Q: What is the target, and how does the starting design sit on it?

A: The target is an HPr domain-containing protein from Spirochaetaceae, and the binder is a nanobody. All structures and outcomes here come from a structural model, so they are plausible predictions that remain untested.

Q: The target sequence is MEKTSAIIHNEKGIHVRPSGLIFKAIMGYSGTIIVTKDGVDTEINDIISILTLGLGHNCQIEISVNGENEKEMIGILKGLFEKSYEFEEQ

The starting nanobody, numbered sequentially along its chain, is QVQLQESGGGLVQAGGSLRLSCAASGSSISSDPVGWYRQAPGKQREFVAISDSRYSLEAGSVKGRFTISRDNAKNTVYLQMNSLEPEDTAVYYCNVIIGNRLYWGQGTQVTVSA

Computed backbone of the complex, before any changes:
């Protein structure tokens, strides 16, 4: 099991587009990924489980990964959650 | 109480088009994330498309063929499905996230014949 903390730097938070990138990164992963926000644990495994976290700018979370290649996966997730994003509006 | 009702499904030939509707009652959904999922027989429910009114995202398998849109006056979200293929055959469900809570509709059947 690997654990790390992350701070959401993106000004608009983890909306649909960053959530899509995180979902793509975890798609097909056989292990368990848990995000803890305000003492509440949520397993993330789909774009809707990521969106329901409601992660805004400066939100602090804990990421837990338990499974195959968990050290690599947790590093990818920390990077994706903390990244500042630029997307074109539709 | 929030309720979602899908409509617009049916039988269509490959290459055809359908527009699905997801009408919400009990709450406005004008700015909330609304998505579409589908489930084919014997398969797990899979992501199709989602929009939060500023941004949208489609699954790779439907990108360029399906478009999500909104009519806030009718409190309704649409899924325009073009260039339909037999593998798009499924029950289509809409969902909305309001205040970190997830609500699902009952689904509408789409059948694409060869």
């Amino acid at each position: 099991m690997e654990k790390t903390s992350a701070i959401i730097h993106n000004e608009k938070g983890i909306h649909v587009r960053p959530s899509g990138l995180i979902f793509k990164a975890i798609m097909g992963y056989s292990g368990t990924i848990i995000v803890t926000k305000d003492g509440v644990d949520t397993e993330i495994n789909d774009i809707i489980s990521i969106l329901t976290l409601g992660l805004g700018h400066n939100c602090q979370i804990e990421i837990s990964v338990n499974g195959e290649n968990e050290k690599e996966m947790i590093g990818i997730l920390k990077g994706l959650f903390e990244k500042s994003y630029e997307f074109e509006e539709q | 109480q929030v309720q979602l009702q899908e409509s617009g499904g049916g039988l269509v030939q490959a290459g055809g088009s359908l527009r699905l509707s997801c009408a919400a009652s009990g709450s406005s959904i004008s700015s909330d994330p609304v998505g579409w999922y589908r489930q084919a027989p014997g398969k797990q429910r899979e992501f199709v498309a989602i929009s939060d009114s500023r941004y949208s995202l489609e699954a790779g398998s439907v990108k360029g063929r399906f478009t999500i849109s909104r009519d806030n006056a009718k409190n309704t979200v649409y899924l325009q499905m073009n260039s339909l293929e037999p593998e798009d055959t499924a029950v289509y469900y809409c969902n909305v996230i309001i205040g970190n809570r997830l609500y699902w509709g009952q689904g509408t059947q789409v059948t694409v014949s060869a």

Which parts meet?

A: The binder's framework Y37 hydrogen-bonds to target D46, and its F47 rests on target F23 and I47. Binder Y37, W104 and the CDR3 residues I97, N100 and L102 cover the target's helical patch of I48, L51 and T52. CDR2 lies against target K12, H15, V16, R17 and the C-terminal tail.

Q: The first candidate swaps P33V in CDR1 with S56G and L57T in CDR2. The old residues only graze the target: P33 at L51, S56 at R17 and Q90, and L57 at V16, G20 and I47. What happens?

A: It underperforms badly in silico, and the model cannot place it reliably. Losing a proline and adding a glycine may loosen the loops, but no single swap can be blamed.

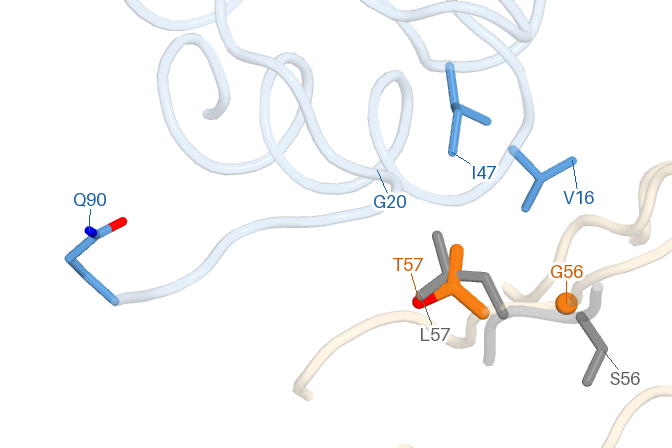
L57T and S56G near target V16, G20, I47 and Q90, with old side chains gray, new ones orange and target residues blue. Each close-up shows one of several predicted models, with close polar atoms joined by dashes; only those that persist from model to model count as bonds in the text.

Q: What about D52G, where the CDR2 aspartate rests against target V16?

A: This too underperforms by a wide margin in silico, with no dependable pose. The aspartate probably helps seat CDR2, which glycine has no side chain to do.

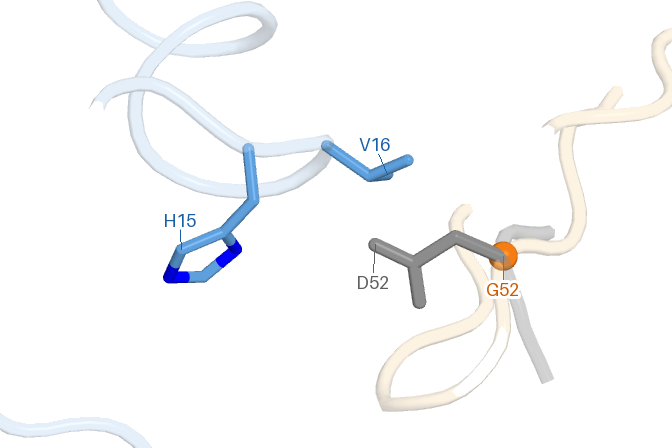
D52G laid onto the earlier pose, beside target H15 and V16.

Q: Next come D32A, P33T and L57N. Binder D32 has no lasting contact, while P33 brushes target L51 and L57 brushes target V16, G20 and I47.

A: The candidate underperforms in silico. N57 hydrogen-bonds to the target's V16 backbone and binder I50 reaches target L51, but binder Y55 leaves target E89. The new bond may not repay the loss of proline and leucine beside a nonpolar surface.

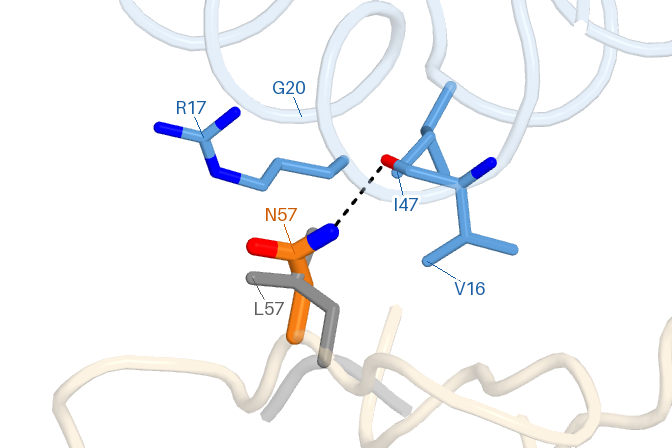
L57N with target V16, R17, G20 and I47.

Q: How does V34A fare? This CDR1 valine makes no steady contact with the target.

A: It outperforms the start in silico and becomes the working design. Alanine makes no steady contact either, so the interface offers no direct explanation. A shift in the nanobody's internal packing is one possibility.

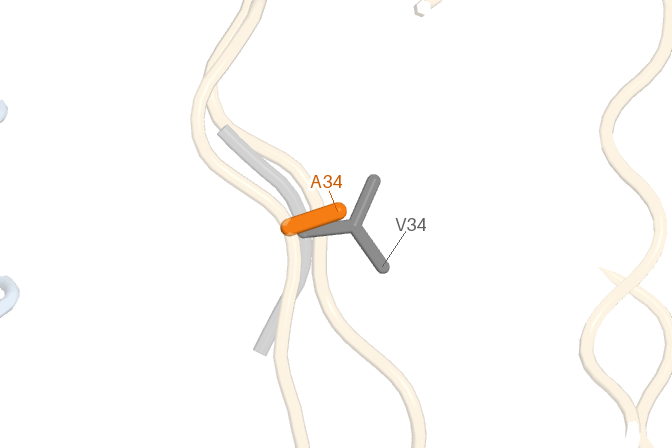
V34A, with no target residue near enough to draw.

Q: And I97F, at the CDR3 isoleucine lying on target I48, L51 and T52?

A: In silico, it underperforms the working design. Phenylalanine touches the same residues, but binder N100 comes off target T52 and binder R54 loses its salt bridge to target E89. The ring may be too bulky to let its neighbors settle.

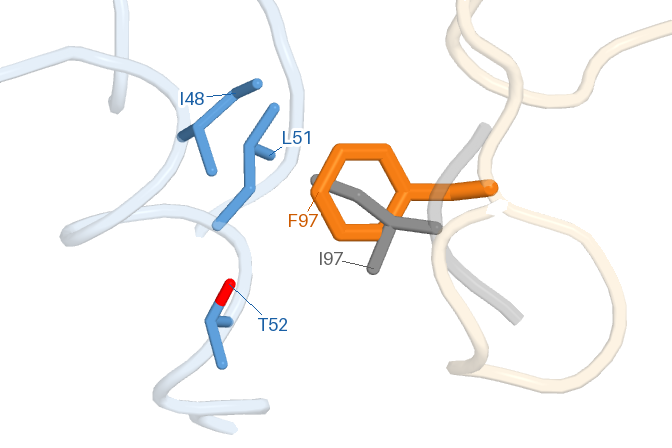
I97F against target I48, L51 and T52.

Q: Y55D replaces a CDR2 tyrosine that leans on target H15, R17 and E89. What follows?

A: It runs level in silico and is not kept. D55 touches only target R17. Binder R54 trades its salt bridge with target E89 for contact with target K12, and binder P33 leaves target V16. The ring seems dispensable despite its reach.

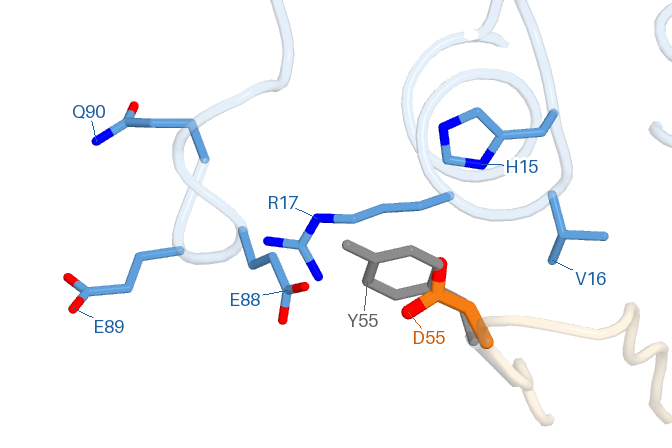
Y55D among target H15, V16, R17 and E88 to Q90.

Q: What does Y55G do to that same tyrosine?

A: Glycine outperforms it in silico, so Y55G joins V34A in the working design. G55 only skims target V16 and R17. Binder R54 and P33 shift as they do with aspartate, but now binder I50 also settles on target V16 and L51. Glycine's backbone freedom may let CDR2 fit in a way that neither tyrosine nor aspartate allows.

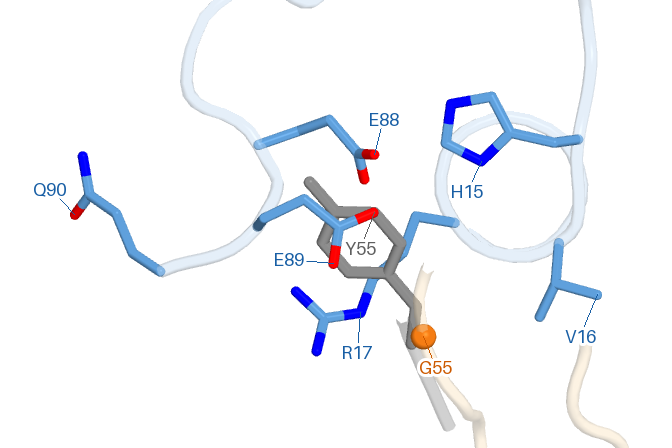
Y55G among target H15, V16, R17 and E88 to Q90.

Q: Now take D32S, R54D and N95T. Binder D32 has no stable contact, and N95 grazes target I48. R54, in CDR2, lies on target H15 and K12, close to the lysine's positive charge.

A: Together they outperform the working design in silico, and all three are carried forward. D54 forms a salt bridge with target K12, stays on H15 and makes a backbone hydrogen bond with R17. Binder S56 gains a backbone hydrogen bond with target Q90, while binder I50 leaves target L51. S32 and T95 contact no more than their predecessors. Turning repulsion into attraction is a likely reason, though the swaps are not separated.

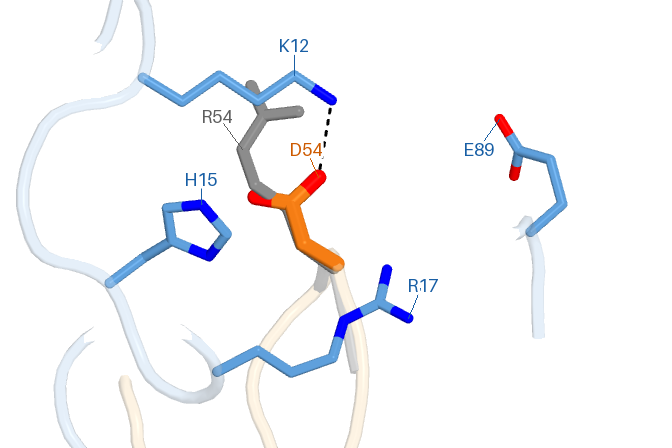
R54D near target K12, H15, R17 and E89.

Q: What of S53P, D54Y and T95N? Binder S53 has no steady contact, D54 engages target K12, H15 and R17, and T95 brushes target I48.

A: This combination underperforms in silico. Y54 rests on target K12 and H15, but the salt bridge and the bond to R17 vanish, as does binder S56's bond to target Q90. The lost charge pair may matter, and proline could also strain the loop.

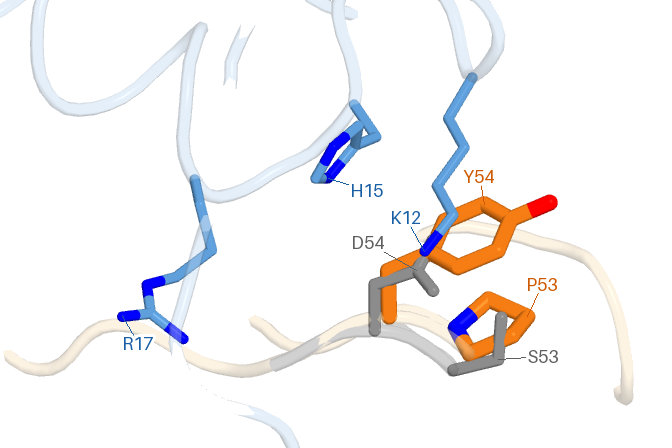
D54Y and S53P near target K12, H15 and R17.

Q: Another candidate has D52L, I97T and L102F. Binder D52 rests on target V16 and now hydrogen-bonds to its backbone. I97 covers target I48, L51 and T52, and L102 touches target I48.

A: It underperforms severely in silico, and no trustworthy pose emerges. Leucine cannot make the aspartate's hydrogen bond, threonine offers less nonpolar surface, and phenylalanine adds bulk. Any of these could contribute.

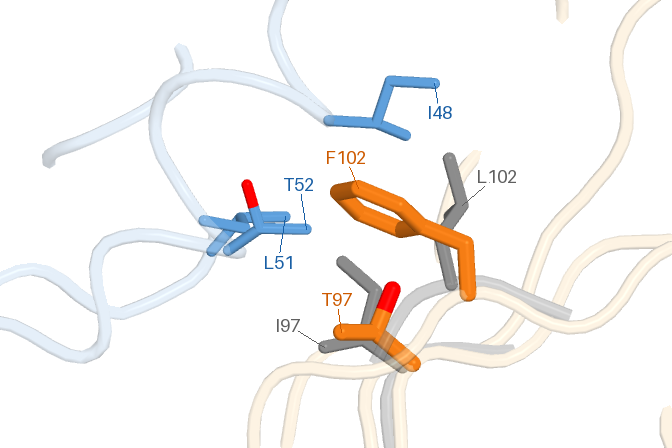
I97T and L102F laid onto the earlier pose, by target I48, L51 and T52.

Q: Suppose D54Y and T95N come with S56A. That replaces the aspartate paired with target K12, the threonine grazing target I48, and the serine bonded to target Q90.

A: The result underperforms in silico. Y54 again touches target K12 and H15 without a salt bridge, and A56 merely skims target V16 and R17. Since this decline needs no S53P, suspicion falls on the shared swaps, D54Y and T95N.

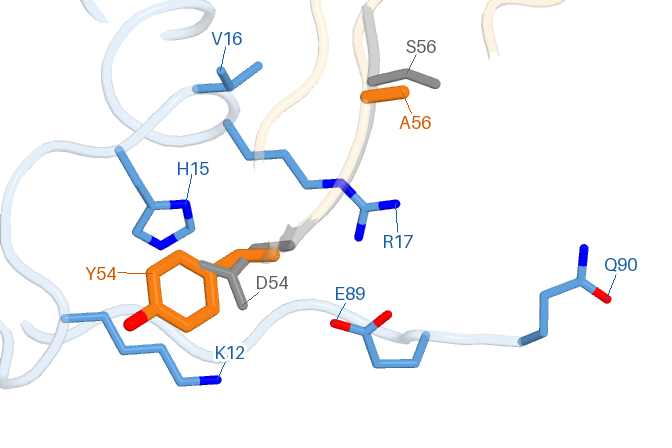
D54Y and S56A near target K12, H15, V16, R17, E89 and Q90.

Q: How about D52R alone, at the aspartate bonded to the target's V16 backbone?

A: The candidate underperforms heavily in silico and has no reliable placement. Arginine is long and positive, and cannot accept a hydrogen bond as aspartate does. Together with D52G, this suggests the site needs a short polar anchor.

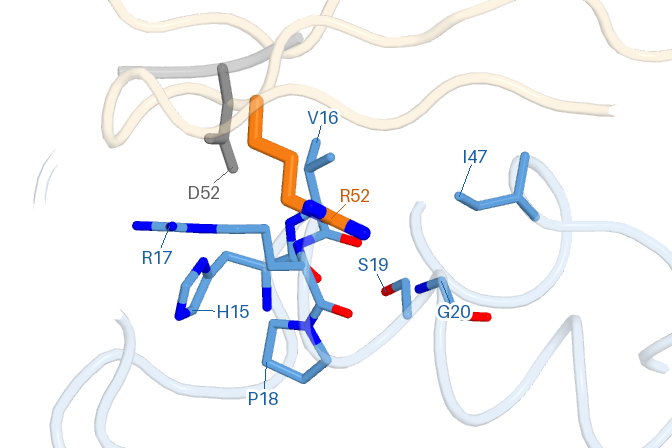
D52R laid onto the earlier pose, near target H15 to G20 and I47.

Q: And S56A by itself, where the serine has a backbone hydrogen bond with target Q90?

A: It about matches the working design in silico, and serine stays. Alanine keeps the bond, so the hydroxyl appears unnecessary. That further implicates D54Y or T95N in the earlier combination.

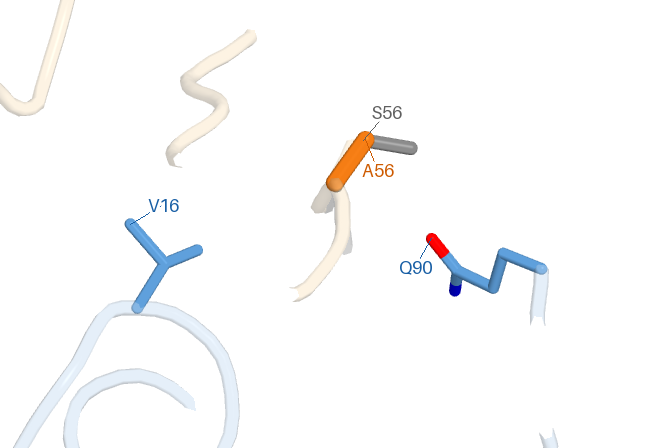
S56A beside target V16 and Q90.

Q: Consider I50N, I97F and L102G. Binder I50 lies on target V16, I97 on target I48, L51 and T52, and L102 on target I48.

A: In silico this underperforms by far, leaving the pose uncertain. The swaps strip nonpolar side chains from both CDR2 and CDR3 and add a ring that is already unfavorable alone. The damage may be cumulative.

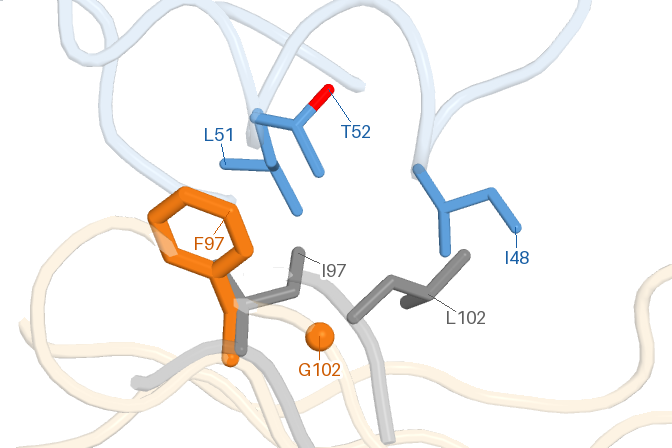
I97F and L102G laid onto the earlier pose, by target I48, L51 and T52.

Q: What if I97F accompanies S51N and S56G? Besides I97 on the helical patch, that changes S51, which brushes target V16, and S56, bonded to target Q90.

A: The trio underperforms sharply in silico. N51 still brushes target V16, but G56 loses Q90 and F97 loses I48. Binder I50 and N100 also come off target V16 and T52, respectively. The drop is larger than with I97F alone on an earlier design, so the CDR2 swaps may add to it.

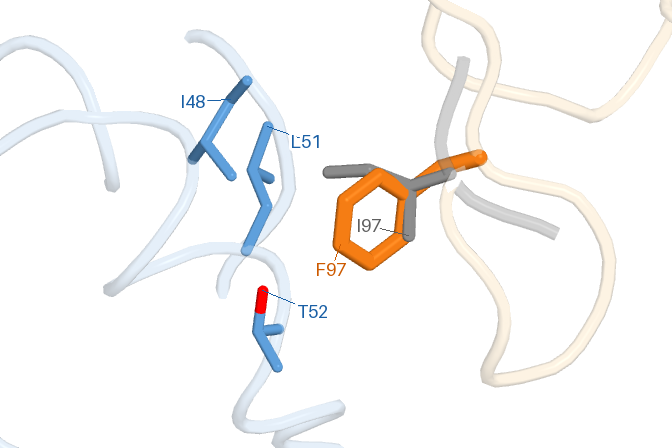
I97F with target I48, L51 and T52.

Q: L102Y changes the CDR3 leucine resting on target I48. How does it compare?

A: Tyrosine underperforms leucine in silico. It keeps target I48 and reaches T52, but binder N100 loses its own contact with T52. As at binder position 97, a ring seems to crowd a neighbor.

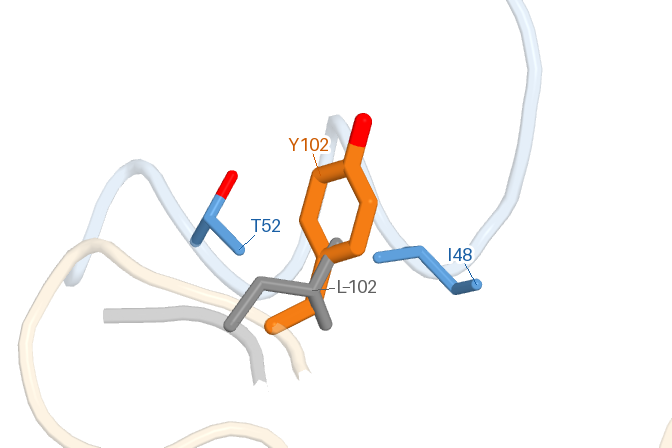
L102Y against target I48 and T52.

Q: What about S31N, at a CDR1 serine with no lasting target contact?

A: It makes no real difference in silico and is not adopted. Asparagine also stays clear of the target, which probably explains the tolerance.

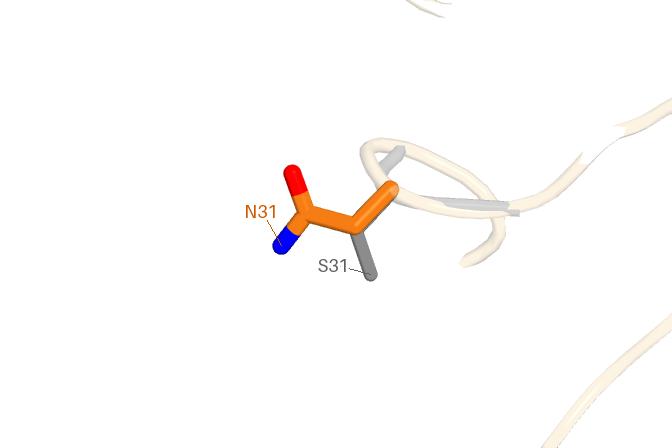
S31N, with no target residue close enough to show.

Q: Which design is best overall?

A: The working design with D32S, V34A, R54D, Y55G and N95T far outperforms the start in silico, and its interface is predicted with confidence.

Its sequence is QVQLQESGGGLVQAGGSLRLSCAASGSSISSSPAGWYRQAPGKQREFVAISDSDGSLEAGSVKGRFTISRDNAKNTVYLQMNSLEPEDTAVYYCTVIIGNRLYWGQGTQVTVSA

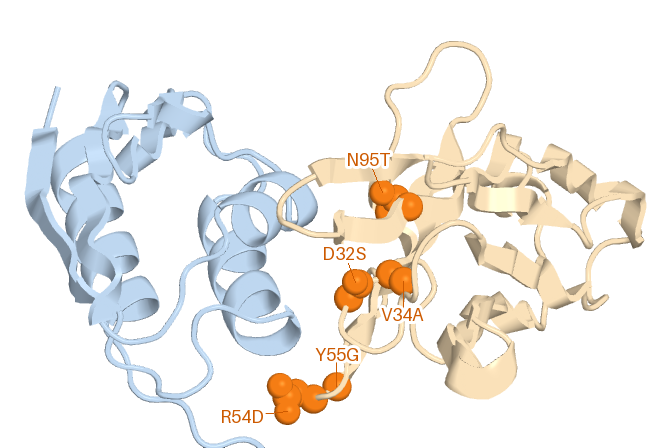
The whole final complex, with the target pale blue, the binder pale orange and side chains that differ from the start as orange spheres.

Q: So what does this target want from a binder?

A: The predictions favor aliphatic side chains on the target's I48, L51 and T52 patch, supplied by binder I97 and L102, with N100 beside them. Framework Y37, F47 and W104 complete that face, though no candidate varies them.

Around target V16, they favor binder D52 as a backbone-binding anchor, with nonpolar I50 and L57 nearby and glycine at 55. An aspartate at binder 54 appears to suit target K12, although that evidence comes from combined swaps. Binder 56 accepts serine or alanine, and alanine is preferred to valine at 34, away from the target.

The predictions argue against replacing binder D52 and against aromatic rings at 97 or 102. More tentatively, they disfavor changing P33 and L57 together, or placing a positive charge beside target K12.